# Mutations in an antibody Fv modelled against a Dyella DUF1456 family protein

Target, a DUF1456 family protein from Dyella: MNYRQPPLNRAVNPMKMNWLWRLTCEVGYVGVDDVLSALNEAGIRVSRERALGWFKSEGEDGYFPLTIAELEQNLRALQSVRSGSLHATLSGIAGK

Starting Fv, with heavy (HC) and light (LC) chains each numbered sequentially: VH: EVQLVQSGAEVKKPGESLRISCKGSGYTFTSHMIEWVRQMPGKGLEWMGDIDPSDSRINYSPSFQGHVTISADKSISTAYLQWSSLKASDTAMYYCARANPKLPYAIDYWGQGTLVTVSS VL: DIVMTQTPLSLPVTPGEPASISCKSSQSPEELGGFPIRVTWYLQKPGQSPQLLIYWTSERLSGVPDRFSGSGSGTDFTLKISRVEAEDVGVYYCQNSTLYPLTFGQGTKLEIK

A model of the two together, with the target as the first chain:
């Protein structure tokens, strides 16, 4: 059974961004260290505290709401690292 | 109250090594990145680099890459800036500063500065 | 590397009059992979460490008088002081606060004439 995705401009409630981010990272086997490394390679400044906060739900200590601009930023940075990989054998390292 | 207290002024000769310090208090040291900023006499501010003390991740300005070393010891809430061989052109005021992740990364607190004088 | 260029470098003003400082980036968001530059403004009063005024291009830090405002997008950013007071003298710096290297502008020295 194939899930039919909604239009991108209406797919995400801004209050649910951290939930979508966590789900996306689970699917891609991406941890906070992978995100920090990808952003650093793209020259984008982010602290570990804020990056950890993206993995938290509203109401948890250290929660930082992820914006849609940050979601795009993070995904573009992760995509850039994967397309820049020299060896297929390194895919497991980049996916962590 | 948040404070960044830097080590005292230094008078050095070319070729000598130096490490200056920046001790943070009044907050969780690992929750904020620390930056170093140079101000040469009568000149503007120059970003040297930063460190995230939680994982020791460092980014240098290309102008300072290979010329200084940034580090931190989170067990004593202290960041460091270090030269292995000082030059006369290193004469300047050096500030440490705290980047606030909630302002996204604007510097909300500055140290008092450390004046480094390098002369023959 | 992103260069932030401030104009003017020297800004003599009469008390009570407006002041405006420009900060321009050498690179556009398109040249930076679509990532926008956000600008932070600092004031360094004579003999003091710098202090934060405006972050995220336009957000005023709590406690900063509302006569200070920041604006801009793309490559062009502006700090405005609607009515200059004697306590506003010092050197104003813009900074690229989001994309490494986190370069400062050269500074604008504001003086009372």
């Amino acid at each position: 059974m194939n899930y039919r995705q909604p239009p991108l401009n209406r797919a995400v409630n801004p209050m649910k961004m951290n939930w979508l981010w966590r789900l996306t990272c689970e699917v891609g086997y991406v941890g906070v260290d992978d995100v920090l490394s990808a952003l650093n390679e793209a020259g984008i400044r982010v602290s570990r505290e804020r990056a950890l906060g993206w993995f938290k739900s509203e109401g948890e200590d250290g929660y930082f709401p992820l914006t849609i601009a940050e979601l795009e930023q993070n995904l573009r940075a992760l995509q850039s690292v994967r397309s820049g990989s020299l060896h297929a054998t390194l895919s497991g390292i980049a996916g962590k | 109250e948040v404070q960044l207290v830097q080590s005292g002024a230094e008078v050095k000769k070319p070729g000598e090594s130096l490490r200056i310090s920046c001790k943070g208090s009044g907050y969780t040291f690992t929750s904020h990145m620390i930056e170093w900023v140079r101000q040469m006499p009568g000149k503007g501010l120059e970003w040297m680099g930063d460190i995230d003390p939680s994982d020791s991740r460092i980014n240098y300005s290309p102008s300072f890459q290979g010329h200084v070393t940034i580090s931190a010891d989170k067990s004593i809430s202290t960041a460091y800036l270090q030269w292995s061989s000082l030059k006369a052109s290193d004469t300047a005021m050096y500030y440490c500063a705290r980047a606030n992740p909630k302002l996204p990364y604007a510097i909300d607190y500055w140290g008092q500065g450390t004046l480094v004088t390098v002369s023959s | 590397d992103i260069v932030m260029t401030q104009t003017p470098l020297s800004l003599p003003v009469t008390p009570g009059e407006p002041a405006s400082i420009s900060c321009k980036s050498s690179q556009s968001p398109e040249e930076l992979g679509g990532f926008p530059i956000r600008v932070t403004w600092y004031l360094q009063k004579p003999g003091q460490s710098p202090q934060l005024l405006i972050y995220w291009t336009s957000e005023r830090l709590s406690g900063v008088p509302d006569r200070f405002s920041g604006s801009g997008s793309g490559t062009d950013f502006t700090l405005k002081i609607s009515r200059v007071e004697a306590e506003d003298v010092g050197v104003y710096y813009c900074q690229n606060s989001t994309l490494y290297p986190l370069t400062f502008g050269q500074g604008t020295k504001l003086e009372i004439k």

All structures and binding effects described here were computed, and none was measured.

1. Mutating HC Asp52 to Tyr and HC Asp55 to Ile, both in CDR-H2, sharply decreased predicted affinity. In the parent sequence (the best design at each step), Asp52 hydrogen-bonded to the backbone of target Arg48, while Asp55 formed a salt bridge with its side chain. The mutant could not be placed reliably, perhaps because two bulky, uncharged residues suited this basic site poorly.

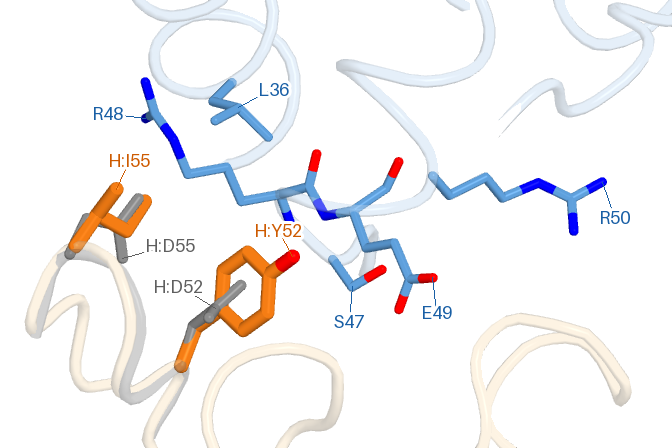
HC Asp52 to Tyr and Asp55 to Ile, overlaid on the parent pose near target Ser47, Arg48 and Glu49, with old side chains gray, new ones orange and target residues blue. The close-ups each come from a single predicted structure, whose polar contacts are dashed; the discussion ignores those that don't recur across predictions.

2. With LC Leu99 to Ile and LC Leu102 to Lys in CDR-L3, the modelled interaction got much weaker. The leucines had rested against target Ile44 and Arg45, respectively, and no dependable pose emerged without them. A lysine beside Arg45 may have been repelled, although the two mutations were not separated.

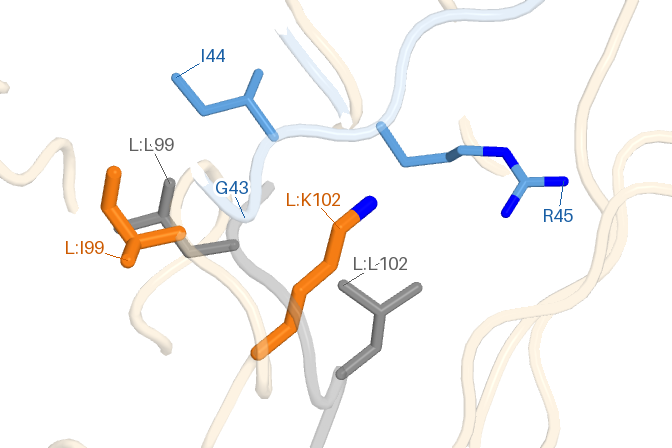
LC Leu99 to Ile and Leu102 to Lys, with target Gly43, Ile44 and Arg45.

3. HC Asp52 to Tyr alone was predicted to be strongly deleterious. The binding mode was again uncertain, even with HC Asp55 retained. This suggested that position 52 needed a small hydrogen-bond acceptor beside the target Arg48 backbone.

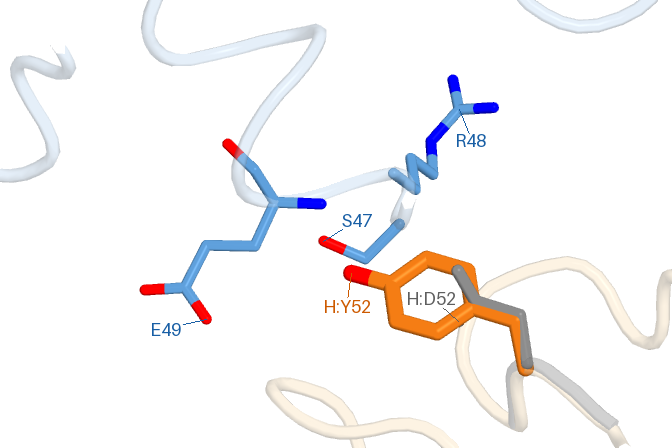
HC Asp52 to Tyr, overlaid on the parent pose beside target Ser47, Arg48 and Glu49.

4. Combining HC Arg57 to Asn (CDR-H2) with HC Tyr105 to Leu (CDR-H3) left predicted affinity essentially unchanged. Hydrogen bonds from Arg57 and Tyr105 to the backbones of target Val46 and Ser47 disappeared, as did one from HC Asn59 to target Asn40. Leu105 still lay along target Arg45 to Ser47 and gained a backbone hydrogen bond to Arg45, while HC Ser31 reached target Glu49. Gains and losses may have cancelled, and the parent sequence was kept.

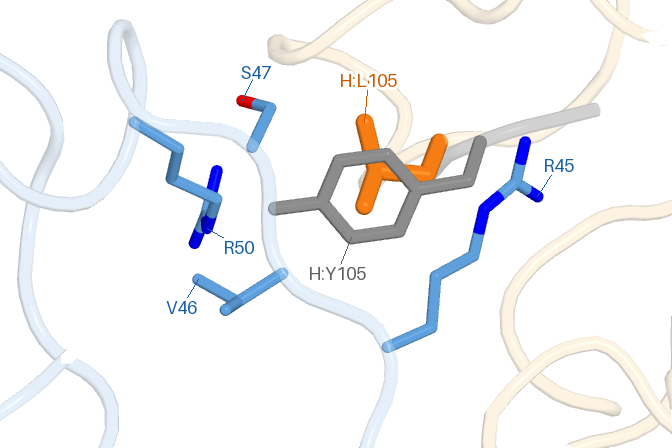
HC Tyr105 to Leu, with target Arg45, Val46, Ser47 and Arg50.

5. The mutant carrying HC Tyr105 to Phe and LC Tyr100 to Phe (CDR-L3) was less likely to bind, by the model. Phe100 preserved the contacts with target Gly43 to Arg45. Phe105 kept its packing but exchanged the hydrogen bond to target Ser47 for a backbone bond to Arg45, against which HC Glu35 no longer packed. Either missing hydroxyl could have contributed.

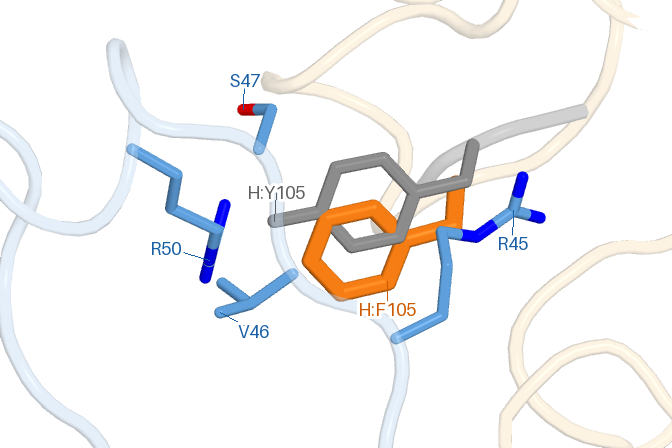
HC Tyr105 to Phe, with target Arg45, Val46, Ser47 and Arg50.

6. HC Asp52 to His together with LC Thr98 to Lys (CDR-L3) was expected to hurt considerably. The original residues had hydrogen-bonded to the backbones of target Arg48 and Arg45, respectively, and the mutant gave no reliable complex. Both a larger residue at 52 and a positive charge near Arg45 were plausible causes.

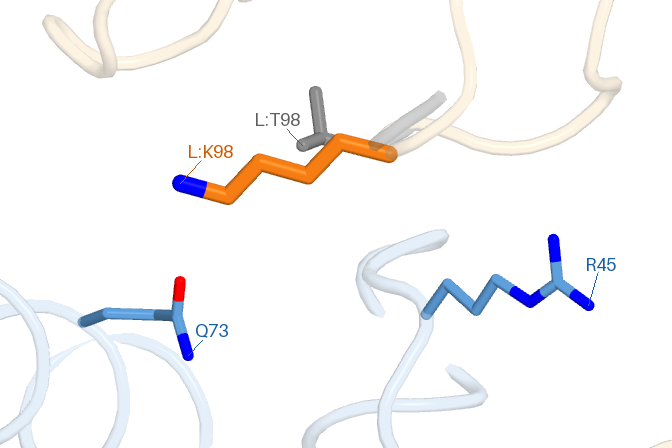
LC Thr98 to Lys, overlaid on the parent pose near target Arg45 and Gln73.

7. Changing HC Tyr105 to Gln increased predicted affinity, and this mutant became the parent sequence. Gln105 gave up packing on target Arg45 and Arg50 but hydrogen-bonded to Ser47 and, through its backbone, to Arg45. HC Ser31, Arg57 and Pro101 gained packing on target Glu49, Asn40 and Arg50, respectively, although the HC Asp55 salt bridge was lost. Leu and Phe had also made the Arg45 bond, so a slimmer polar side chain engaging Ser47 was the likelier advantage.

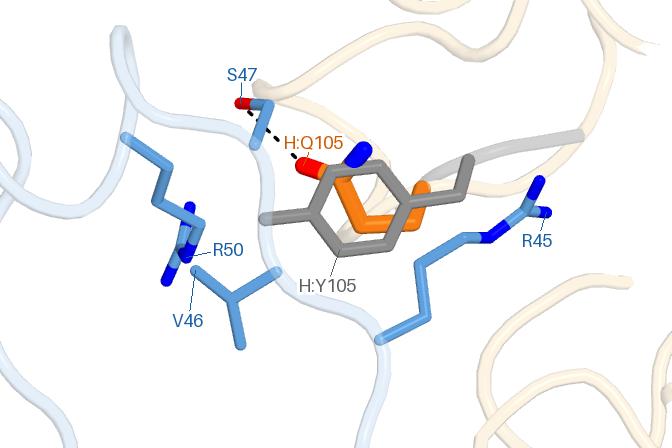
HC Tyr105 to Gln, with target Arg45, Val46, Ser47 and Arg50.

8. Introducing HC Met33 to Glu (CDR-H1) and HC Asp50 to Tyr (CDR-H2) greatly weakened the modelled interaction. The salt bridge to target Arg45 moved from position 50 to Glu33, and Tyr50 merely packed on the arginine. HC Asp52 lost its hydrogen bond to target Arg48, although HC Asp55 regained its salt bridge. The placement of acids around Arg45 may therefore have mattered more than their number.

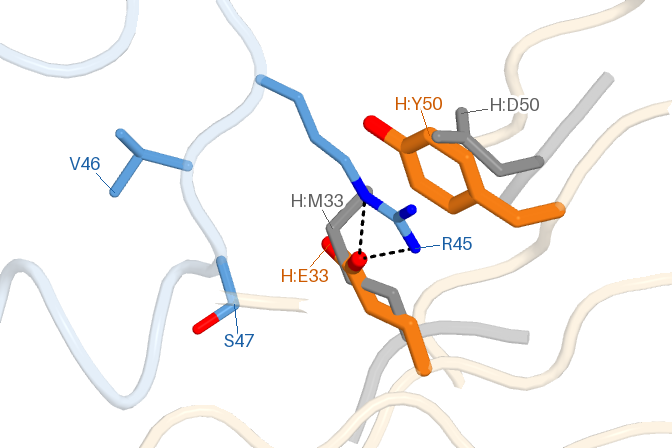
HC Met33 to Glu and Asp50 to Tyr, with target Arg45, Val46 and Ser47.

9. HC Ser31 to His (CDR-H1) plus LC Gly33 to Asp (CDR-L1) was predicted to be neutral and was not retained. Histidine leaned on target Glu49 as serine had. Position 33, which had only grazed target Arg76, formed a backbone hydrogen bond to it, but the new acid made no salt bridge.

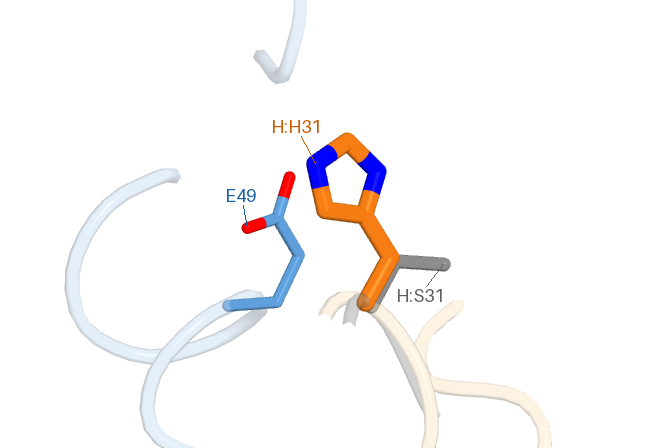
HC Ser31 to His, beside target Glu49.

10. With HC Asn59 to His (CDR-H2) and LC Thr98 to Asn, the Fv was more likely to bind, by the model, and both mutations were carried forward. His59 maintained the hydrogen bond to target Asn40, and Asn98 the backbone pairing with target Arg45, while HC Arg57 stopped packing on Asn40. These contacts did not explain the gain, and neither mutation was tested alone.

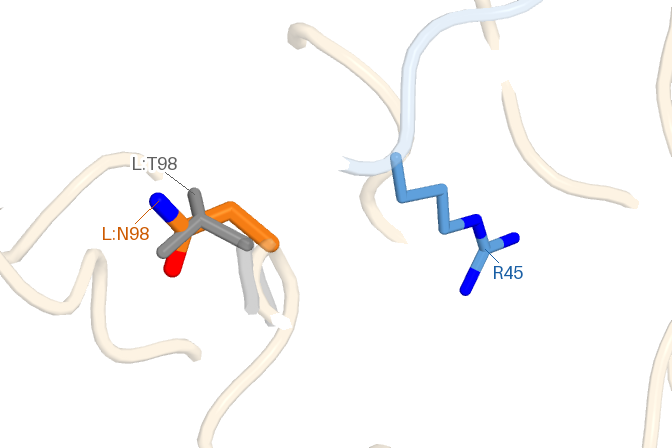
LC Thr98 to Asn, beside target Arg45.

11. LC Leu99 to Gly lowered predicted affinity. Leucine had packed against target Ile44, whereas glycine scarcely reached Gly43 or Ile44. The mutation probably cost hydrophobic contact and may also have loosened CDR-L3.

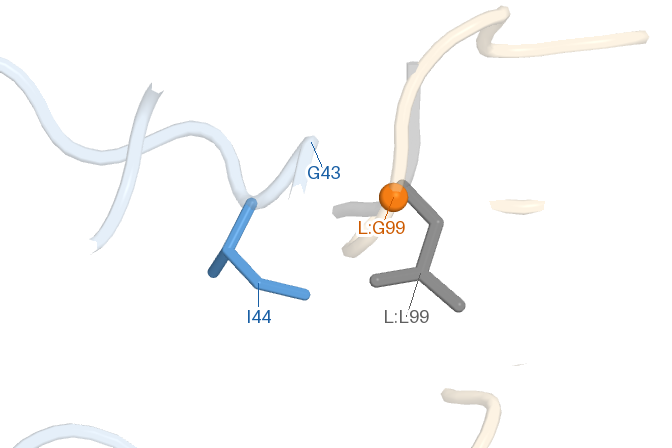
LC Leu99 to Gly, with target Gly43 and Ile44.

12. When HC Glu35 to Trp (CDR-H1) was paired with LC Asn98 to Glu, predicted affinity fell steeply. Both original residues had held target Arg45, Glu35 by a salt bridge and Asn98 by backbone pairing. No trustworthy pose was obtained. Tryptophan could have crowded the arginine while removing a counter-charge, but Glu98 might also have been responsible.

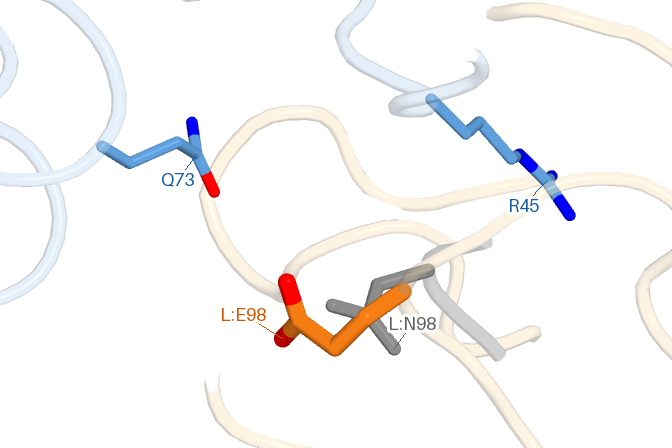
LC Asn98 to Glu, overlaid on the parent pose near target Arg45 and Gln73.

13. The single mutation LC Tyr100 to Lys was expected to hurt binding substantially. Lysine kept the backbone bond to target Gly43 and added a hydrogen bond to Asn40, and the HC Asp55 salt bridge returned. However, packing on target Ile44 was lost and a positive charge now lay against Arg45, which apparently outweighed the added polar contacts.

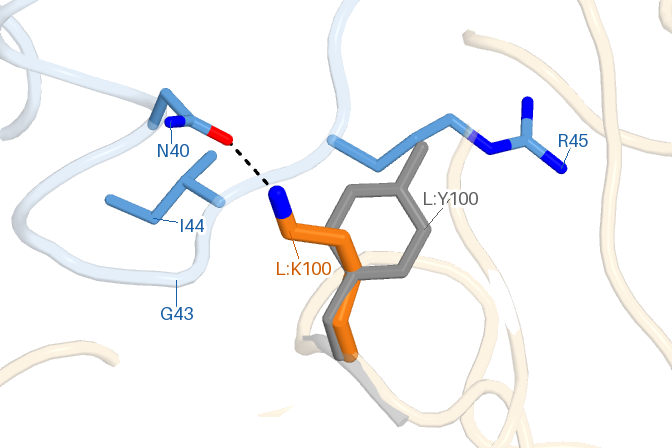
LC Tyr100 to Lys, with target Asn40, Gly43, Ile44 and Arg45.

14. The modelled interaction got weaker with HC Pro104 to Glu in CDR-H3. Proline had packed on target Arg50. Glutamate formed a salt bridge with that arginine but also sat close to target Glu70, and repulsion between the two acids probably exceeded the benefit.

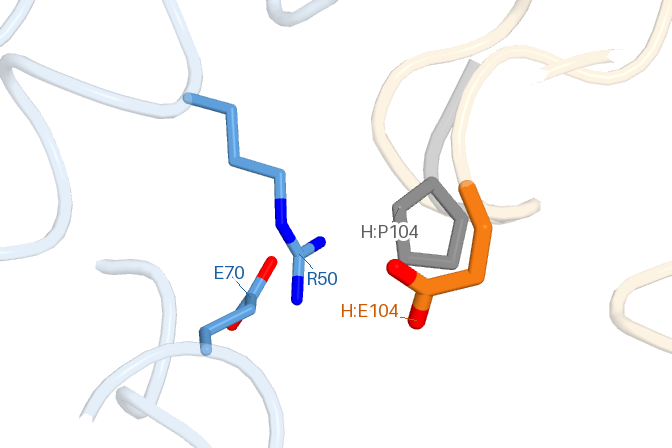
HC Pro104 to Glu, with target Arg50 and Glu70.

15. HC Lys102 to Glu (CDR-H3) with LC Tyr100 to Arg made binding far less likely, by the model. Position 102 packed on target Phe64 with either charge. Arg100 retained its backbone bond to target Gly43 but lost packing on Gly43 and Ile44, while still lying against Arg45. This resembled the Lys100 mutant, although a contribution from Glu102 could not be excluded.

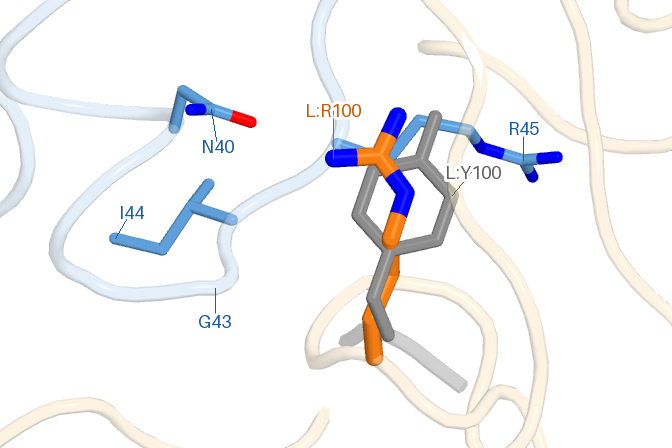
LC Tyr100 to Arg, with target Asn40, Gly43, Ile44 and Arg45.

16. HC Pro104 to Tyr combined with HC Gln105 to Asp was predicted to be beneficial, and both were adopted. Tyr104 extended packing from target Arg50 to Thr67 and Glu70 without introducing a charge. Asp105 kept a hydrogen bond to target Ser47 and added bonds to the Ser47 backbone and, through its own backbone, to Arg45. HC Pro101, LC Trp56 and LC Ser97 also gained contacts with target Glu49, Glu70 and Arg45, respectively. Either mutation, or both, could have produced the gain.

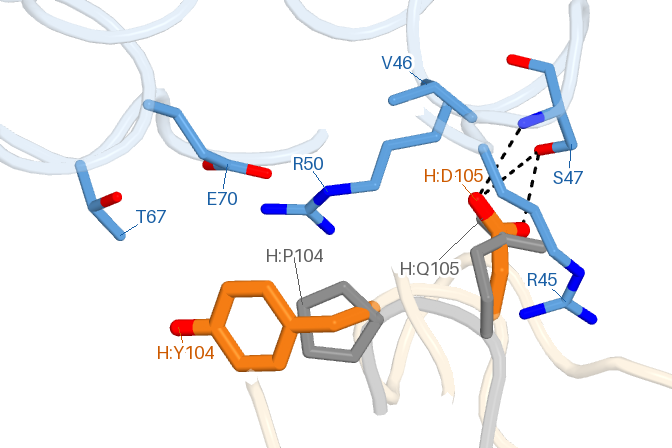
HC Pro104 to Tyr and Gln105 to Asp, with target Arg45, Val46, Ser47, Arg50, Thr67 and Glu70.

The best design carried HC His59, Tyr104 and Asp105 and LC Asn98. It had a confidently modelled interface and was predicted to bind far better than the starting Fv.

Final sequence: VH: EVQLVQSGAEVKKPGESLRISCKGSGYTFTSHMIEWVRQMPGKGLEWMGDIDPSDSRIHYSPSFQGHVTISADKSISTAYLQWSSLKASDTAMYYCARANPKLYDAIDYWGQGTLVTVSS VL: DIVMTQTPLSLPVTPGEPASISCKSSQSPEELGGFPIRVTWYLQKPGQSPQLLIYWTSERLSGVPDRFSGSGSGTDFTLKISRVEAEDVGVYYCQNSNLYPLTFGQGTKLEIK

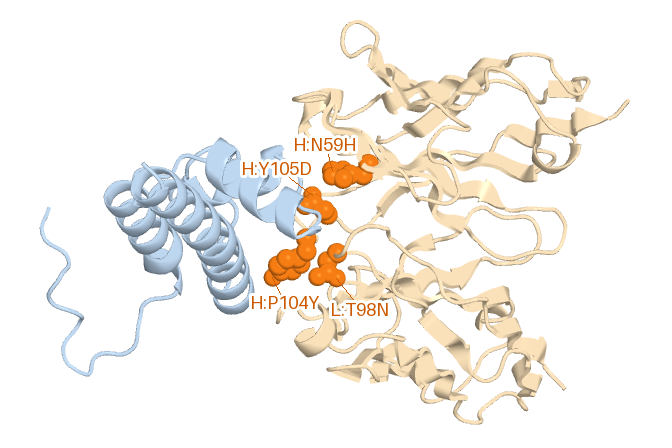
The whole final complex, with the target pale blue, the Fv pale orange and side chains differing from the start as orange spheres.

Overall, the predictions favored a binder centered on the target loop from Gly43 to Ser47. Target Arg45 was met by acids at HC 35 and 50 and by backbone hydrogen bonds from LC 97, LC 98 and HC 105. Target Ile44 was suited by hydrophobic packing from LC Phe35, Leu99 and Tyr100. The preferred partners elsewhere were a compact polar residue at HC 105 for target Ser47, aspartate at HC 52 for the target Arg48 backbone, and an uncharged aromatic at HC 104 across target Arg50, Thr67 and Glu70, the last supported only by a double mutant.

The predictions disfavored positive charge near target Arg45, an acid beside target Glu70, removal of the LC 99 side chain, and bulky replacements for HC Asp52 or, on evidence from paired mutations, HC Glu35 and Asp50. An added salt bridge or hydrogen bond was not enough when it came with lost packing or a like charge nearby.